Scientist: The target is a CinA C-terminal domain-containing protein: MELETKILSKDIQQYLYDIKCTVATAESCTGGRIATAIIAVPGASDYFKGGVVSYTNEVKENLLHVSHETLEQETAVSEAVAKQMVVGACETLHTDYAIAATGCAGPSGGTPDIPVGTIWLACGNADDVHTLKLEADYGRDINLAVATNRALRLFIDYLKEKHPHEQAEN

The starting binder is a nanobody, numbered sequentially along its chain: QVQLQESGGGLVQPGGSLRLSCAASGSISNFFVWGWYRQAPGKQRELVAAIIYESIFNYADSVKGRFTISRDNAKNTVYLQMNSLKPEDTAVYYCTAEPGDDVVLYWGQGTQVTVSS

The two are predicted to dock like this:
């Protein structure tokens, strides 16, 4: 586990412990890499409930309740689908938050409108979902490593925004 | 803000070697992904090599086994060792860097590599 990713996972652990919240993952192109990064920190079973690897549209629909219409209109590689994956994972796994990734990591499968390297990241819950679009194409293995790290960063930044440290600064 | 400066380009005979360097200067010192791209006359820019961390690499098929990317995090520098150079490697080579705390991709101004007898 890369040091940078482990630091993010430890920060996420500390936040989730402090606020007593749980998290799930909903992963398409990352294939479980986000979940792997989370569980690399001992004690993750206290807050990580599990994840869905929704590698097909059928699994996104059936397990994560992603709208068939949205998949048809916007494709799986879209902000709307990433948001629905977050909400669906929270619902299905009964967690306070979820982290999602869907995209085209390559080396093939891109289009002019959705080129290889396009990956939508999302995190939050039904009340508020934050998203991030990745557009750089460094090749499949690097694209997936970037997506994994950036998904964890998105989530820690989300937690800091929603639960800022409000302890008195004496 | 951040400037990327390539060096090490030049004219070389087929079969020769060059080592490109790219150093970052400015306010950001913690780069996440480094890359090398090239653009030959009349062609689109293409990825040559990229590195994340110190352990995950990607190479274009046309340079595999001949080119090696490496990084020195203490110097904020990436390298491209180019061996067994061919005329088809003639291009402007661009360094790129993506910082760890933002999705901004920085580009260098480029360095010319010419492989000719």
């Amino acid at each position: 586990m890369e040091l940078e990713t482990k630091i993010l996972s430890k920060d996420i652990q500390q936040y989730l412990y402090d606020i007593k919240c749980t998290v799930a993952t909903a992963e398409s192109c990352t294939g479980g890499r986000i979940a792997t990064a989370i569980i690399a920190v001992p004690g993750a079973s206290d807050y990580f409930k599990g994840g869905v690897v929704s590698y097909t549209n059928e699994v996104k629909e059936n397990l994560l309740h992603v709208s068939h219409e949205t998949l048809e209109q916007e494709t799986a590689v879209s902000e709307a689908v990433a948001k629905q994956m977050v909400v669906g994972a929270c619902e299905t796994l009964h967690t306070d938050y979820a982290i999602a990734a869907t995209g085209c990591a390559g080396p093939s499968g891109g289009t002019p409108d959705i080129p290889v390297g396009t990956i939508w990241l999302a995190c939050g819950n039904a009340d508020d979902v934050h998203t991030l679009k990745l557009e750089a194409d460094y090749g499949r293995d690097i694209n997936l490593a970037v997506a994994t790290n950036r998904a964890l960063r998105l989530f820690i930044d989300y937690l800091k925004e929603k639960h800022p440290h409000e302890q008195a600064e004496n | 803000q951040v400037q990327l400066q390539e060096s090490g380009g030049g004219l070389v005979q087929p079969g020769g070697s060059l080592r490109l360097s790219c150093a970052a200067s400015g306010s950001i010192s913690n780069f996440f992904v480094w890359g090398w791209y090239r653009q030959a006359p009349g062609k689109q820019r293409e990825l040559v090599a990229a590195i994340i961390y110190e352990s995950i690499f990607n190479y274009a098929d046309s340079v595999k086994g001949r080119f090696t990317i490496s990084r020195d995090n203490a110097k904020n520098t990436v390298y491209l060792q180019m061996n067994s150079l061919k005329p088809e490697d003639t291009a402007v080579y661009y360094c790129t860097a993506e910082p760890g705390d933002d999705v901004v991709l920085y580009w260098g101004q480029g360095t010319q590599v010419t492989v000719s007898s």

Where does it sit?

Colleague: On target helices carrying E4, I142, V146, R150 and R153, a strand with L132 and L134, and a loop with Y138. The nanobody's CDR2 covers I142, CDR3 runs along R150, and several side chains surround Y138. All structures and outcomes here are computed, so real binding may differ.

Scientist: Would V103->P with L105->F, in CDR3, help or hurt the predicted interaction?

Colleague: Hurt. V103 rests against the target's L132 and R150, whereas proline keeps only L132. Position 105 trades a glancing contact with Y138 for one with A136. Either change could be responsible.

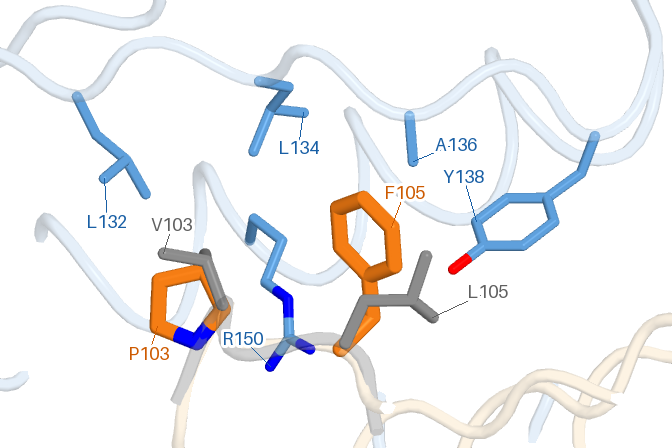
V103->P and L105->F near L132, A136, Y138 and R150, with old side chains gray, new ones orange and target residues blue. The close-ups each come from a single predicted structure, whose polar contacts are dashed; the text goes by what most predictions agree on, which may be fewer bonds.

Scientist: Do A50->W and N58->I in CDR2, with G100->W in CDR3, hurt predicted binding?

Colleague: Yes, badly, and the mutant cannot be placed reliably. In the starting design, A50 touches the target's Y138, N58 hydrogen-bonds to that residue's backbone, and G100's backbone bonds to R150 and R153. Tryptophan may crowd these spots, and isoleucine's side chain cannot hydrogen-bond.

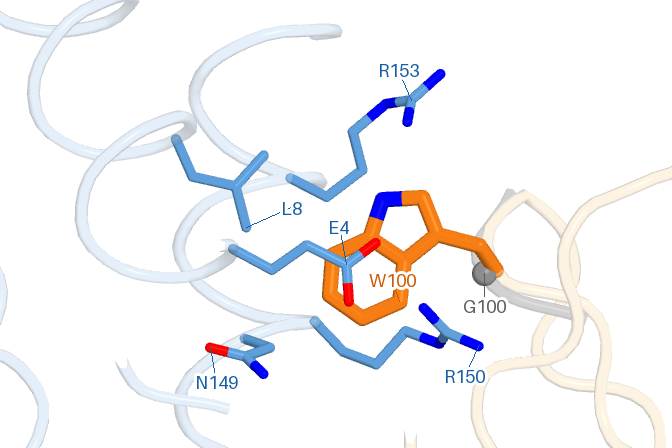
G100->W near the target's E4, R150 and R153.

Scientist: Is modelled binding enhanced by G100->K with L105->R?

Colleague: No, it is essentially unaltered. Lysine gains a salt bridge with the target's E4 and keeps the backbone bond to R150, but loses that to R153. Arginine lies against A136 and Y138. Gains and losses may cancel.

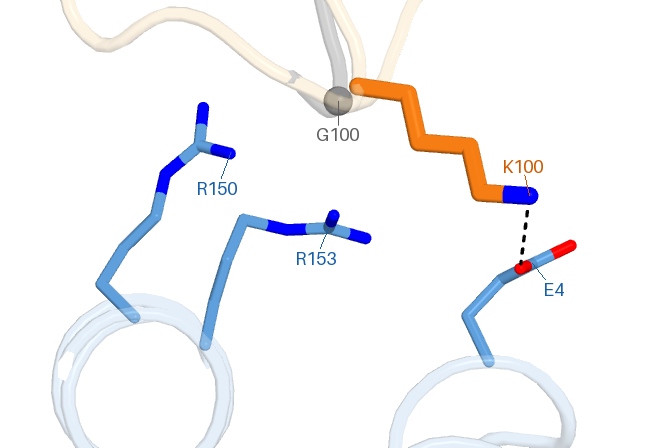
G100->K with the target's E4, R150 and R153.

Scientist: Do I56->P and F57->L in CDR2, plus D101->E in CDR3, strengthen the predicted hold?

Colleague: No, it gets much weaker. Proline gives up I56's contact with the target's D141, while positions 57 and 101 stay peripheral. The binder's I52 also loses V146, and Y53 its hydrogen bond to T5, so proline may be distorting CDR2.

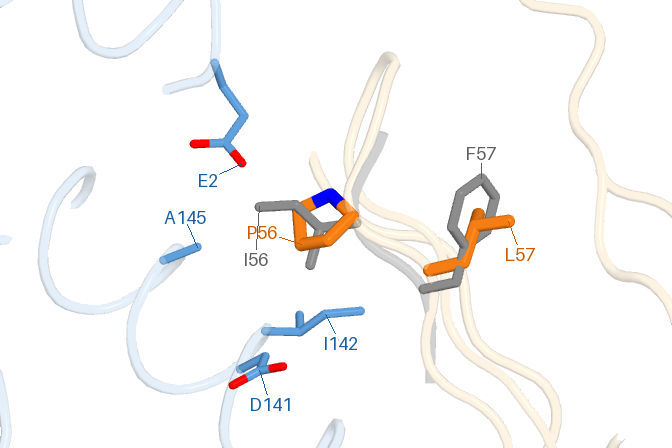
I56->P and F57->L near the target's D141 and I142.

Scientist: If we make F32->L in CDR1, I51->L in CDR2 and E98->V in CDR3, do we lose predicted affinity?

Colleague: Yes, it falls sharply, with no dependable binding pose. F32 normally covers the target's V146, N149 and R150, and I51 only grazes I142. E98 hydrogen-bonds to Y138 and forms a salt bridge with R150. Valine can do neither, making it my main suspect.

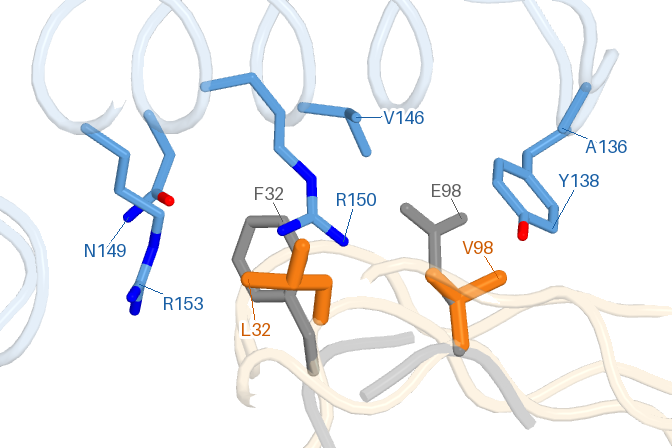
F32->L and E98->V, laid onto the earlier design's pose, near Y138, V146 and R150.

Scientist: Consider I52->V and S55->A in CDR2, with G100->L. Do they raise, lower or preserve predicted binding?

Colleague: They lower it. I52 spans the target's I142, A145 and V146, but valine reaches only I142. Alanine drops a faint contact with E2. Leucine meets E4 without a charge to pair with it, and loses the backbone bond to R153. I cannot separate their effects.

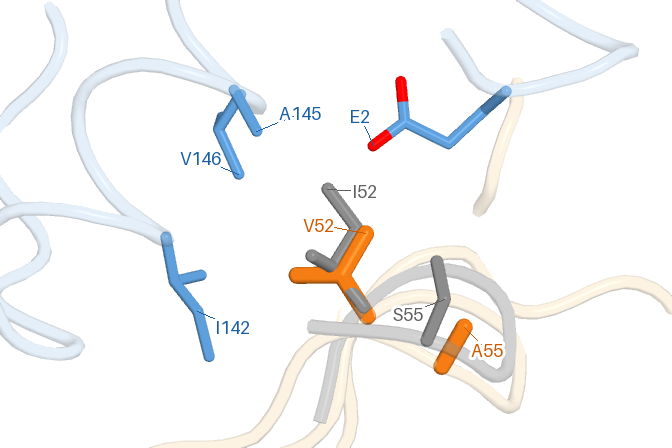
I52->V and S55->A near the target's E2, I142, A145 and V146.

Scientist: Would E98->K with L105->F help or hurt in the model?

Colleague: Hurt, severely, leaving the binder's placement uncertain. Lysine puts a positive charge where glutamate pairs with the target's R150, so repulsion is plausible. L105->F, at the edge near Y138, may contribute too.

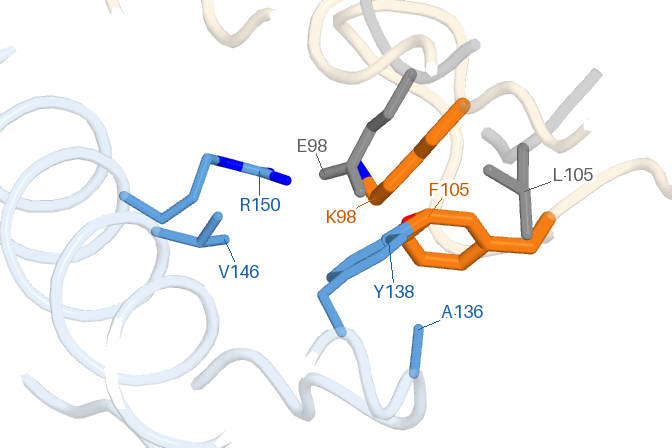
E98->K and L105->F near the target's A136, Y138 and R150.

Scientist: Does G100->K with D101->T hurt predicted binding?

Colleague: No, it helps, and this mutant becomes the current lead. Lysine pairs with the target's E4, this time retaining the backbone bonds to both R150 and R153. Threonine, like aspartate, only brushes R150. Since the same lysine brings no net gain alongside L105->R, the accompanying change seems to matter.

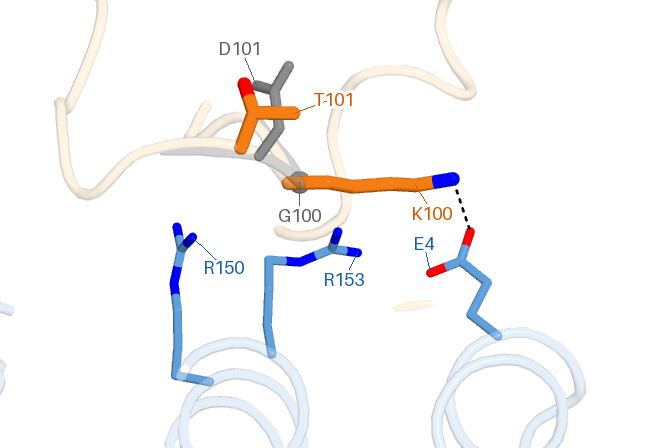
G100->K and D101->T with the target's E4, R150 and R153.

Scientist: Is predicted binding enhanced by adding I56->L and, in CDR3, D102->R?

Colleague: Yes, and both carry forward. Leucine swaps close contact with the target's D141 for light touches on E2, D141, I142 and A145. Position 102 keeps its backbone bond to R150 despite the charge reversal, and the binder's Y53 loses its bond to T5. These contacts don't explain the gain.

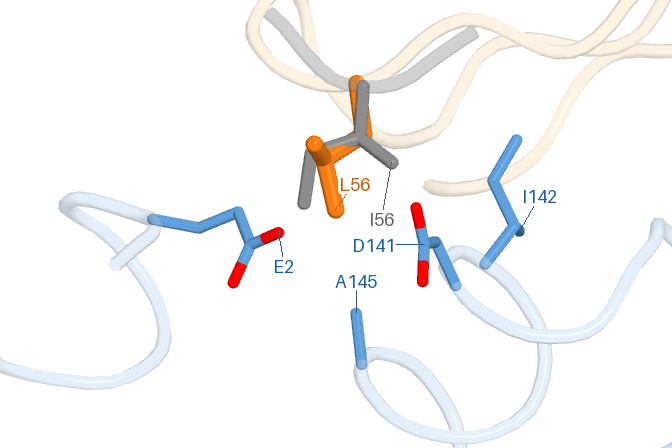
I56->L near the target's E2, D141, I142 and A145.

Scientist: Do F32->E, Y53->G in CDR2, and V103->P strengthen the modelled hold?

Colleague: Yes, and all three join the current lead. Glutamate replaces an aromatic contact with a hydrogen bond to the target's N149 and a salt bridge to R153, which suits this arginine-rich helix. Glycine gives up tyrosine's contacts with E2, E4 and N149. Proline here keeps valine's contacts with L132, L134 and R150, so its effect may depend on context.

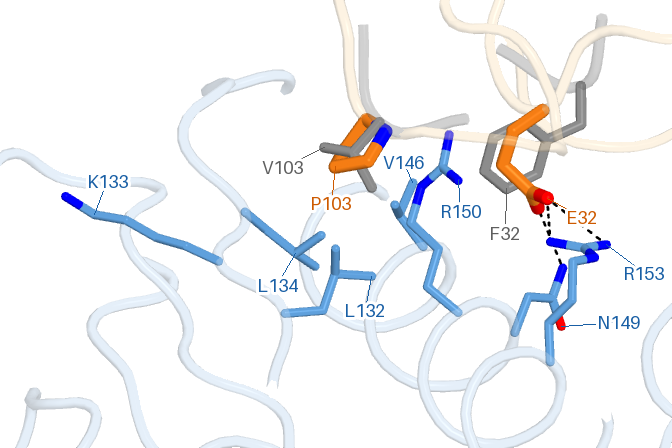
V103->P and F32->E with the target's L132, L134, N149, R150 and R153.

Scientist: If we make N58->I and K100->R, do we lose predicted affinity?

Colleague: Yes, a great deal. Arginine preserves the salt bridge to the target's E4. Isoleucine still meets I142 but loses the hydrogen bond to Y138's backbone, and the binder's A50 slips off Y138. That suggests N58 helps anchor this loop, though neither change is tested alone.

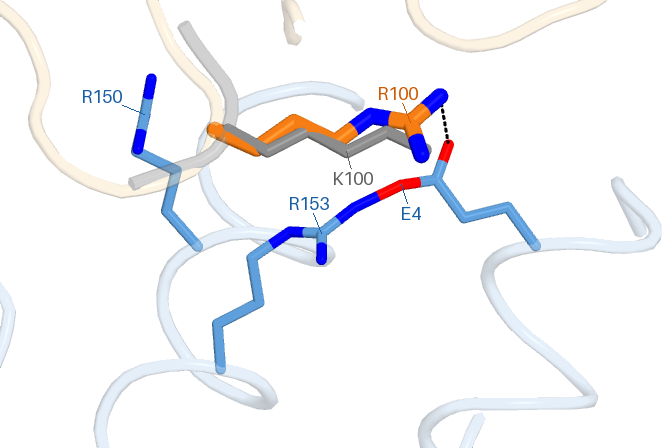
K100->R with the target's E4, R150 and R153.

Scientist: Consider W34->L in CDR1, with I52->A and F57->K. What happens to predicted binding?

Colleague: It rises, making this the current lead. Position 34 has no lasting target contact either way, and 57 still skims I142. Alanine keeps I142 but gives up A145 and V146, while the binder's E32 picks up V146. The gain has no clear explanation in the contacts, but position 52 apparently needn't be large.

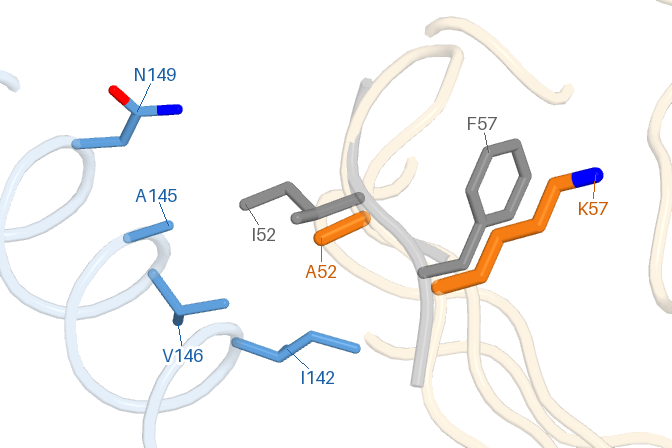
I52->A and F57->K near the target's I142, A145 and V146.

Scientist: Would E32->L, with R102->S and V104->T in CDR3, help or hurt the predicted interaction?

Colleague: Neither, really, so the current lead stays. Leucine loses the polar bonds to the target's N149 and R153 but lies against M1, V146, N149 and R150. Serine keeps the backbone bond to R150, and 104 stays off the interface. New contacts with M1 may offset the losses, which include K100's salt bridge to E4.

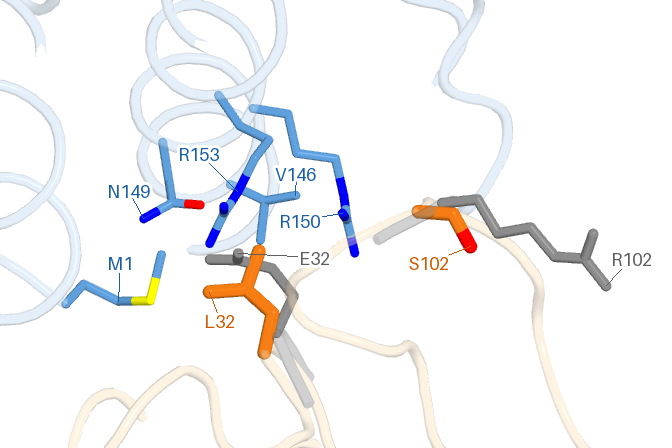
E32->L and R102->S near the target's M1, N149, R150 and R153.

Scientist: Do P99->W, K100->Q and P103->Y, all in CDR3, hurt modelled binding?

Colleague: Yes, greatly. The backbone bonds from 99, 100 and 102 to the target's R150 disappear, as does the salt bridge to E4, and tyrosine loses L132 and L134. Replacing both prolines with bulky aromatics may disrupt the loop's shape.

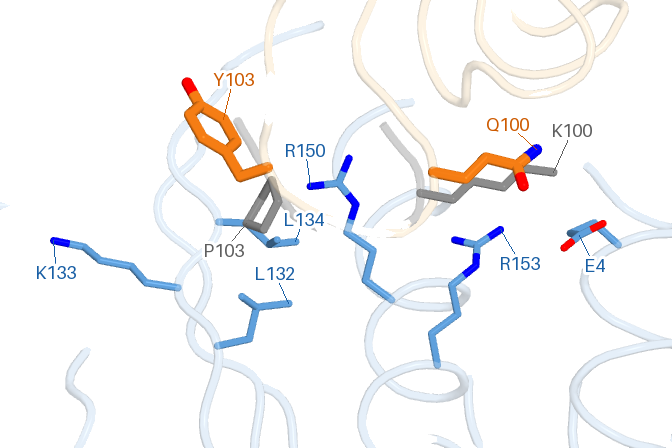
K100->Q and P103->Y near the target's E4, L132, L134 and R150.

Scientist: Is predicted binding enhanced by I51->D, E98->G and R102->H?

Colleague: No, it is greatly diminished. Histidine keeps the backbone bond to the target's R150, but glycine loses both the Y138 hydrogen bond and the R150 salt bridge. The binder's E32 pairs with R150 instead, apparently without compensating. Aspartate loses a faint I142 contact and might also disturb the nanobody's fold.

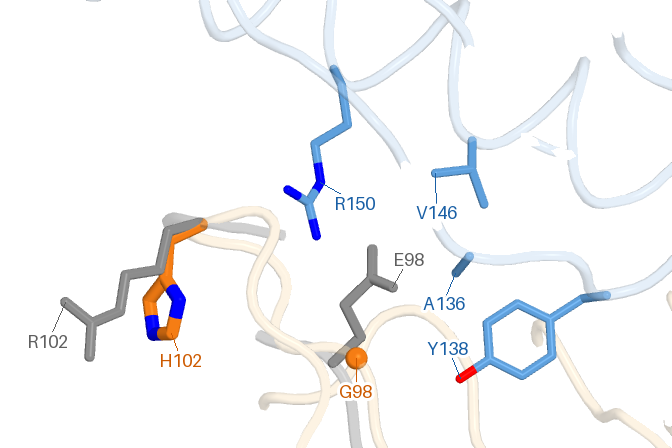
E98->G and R102->H near the target's Y138 and R150.

Scientist: Do K100->Q, R102->Y and P103->W strengthen the predicted hold?

Colleague: No, it gets weaker. Neutral glutamine keeps backbone bonding but cannot form the salt bridge to the target's E4. Tyrosine loses the backbone bond to R150, and tryptophan retains L132 and L134 but not R150. The binder's E32 also loses its salt bridge to R153, so the cost may be shared.

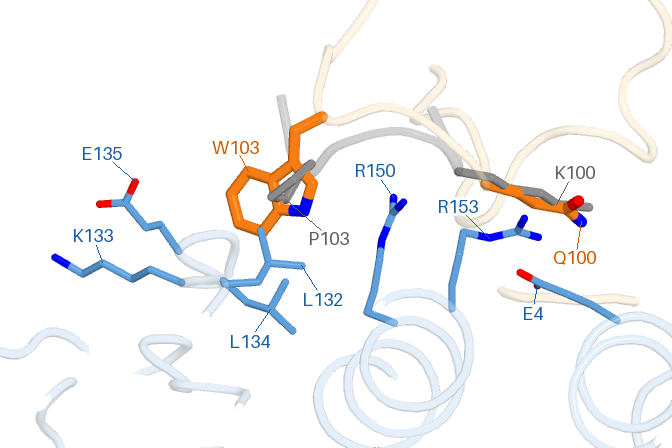
K100->Q and P103->W near the target's E4, L132, L134 and R150.

Scientist: If we make S55->R and R102->W, do we lose predicted affinity?

Colleague: No, it is kept, and the current lead stands. Position 55 still only grazes the target's E2. Tryptophan exchanges the backbone bond to R150 for a nonpolar contact with L132, perhaps an even trade.

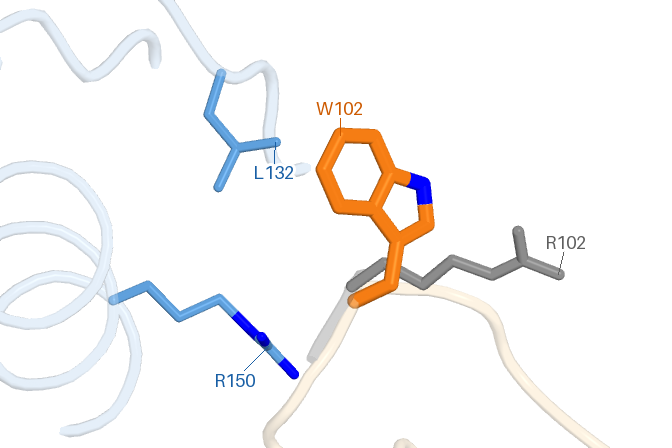
R102->W with the target's L132 and R150.

Scientist: Which design is best overall?

Colleague: The one combining F32->E, W34->L, I52->A, Y53->G, I56->L, F57->K, G100->K, D101->T, D102->R and V103->P. It is predicted to bind far better than the start, with a confidently modelled interface.

Its sequence is: QVQLQESGGGLVQPGGSLRLSCAASGSISNFEVLGWYRQAPGKQRELVAAIAGESLKNYADSVKGRFTISRDNAKNTVYLQMNSLKPEDTAVYYCTAEPKTRPVLYWGQGTQVTVSS

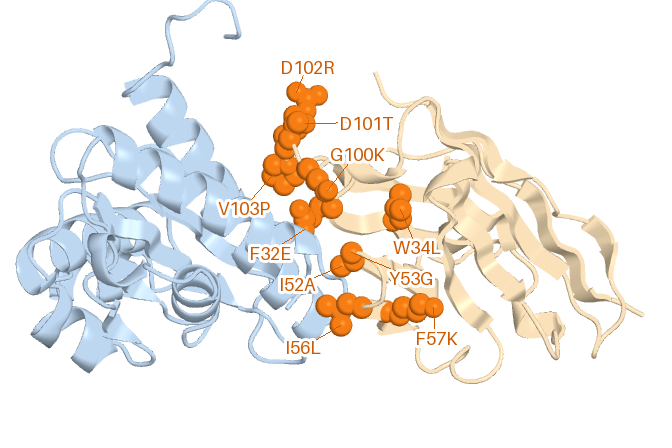
The final complex, with the target pale blue, the binder pale orange and side chains that differ from the start as orange spheres.

Scientist: So what does this target want from a binder?

Colleague: The predictions favor a hold centered on its Y138 and R150. The binder's E98 links the two, V33, L47 and A50 give Y138 nonpolar neighbors, and N58 bonds to its backbone. CDR3 offers its own backbone to R150 at 99, 100 and 102, with lysine at 100 reaching E4 and a compact residue at 103 against L132 and L134. Position 32 accepts glutamate for N149 and R153, or a nonpolar side chain over V146. Aliphatic residues at 52 and 56 cover I142, while 55 and 102 look permissive.

Every mutant replacing E98 or N58 is predicted to bind much worse. The predictions also discourage proline at 56 and bulky aromatics at 50, 99, 100 and 103. All these changes come in combination, so no single one is proven to be the cause.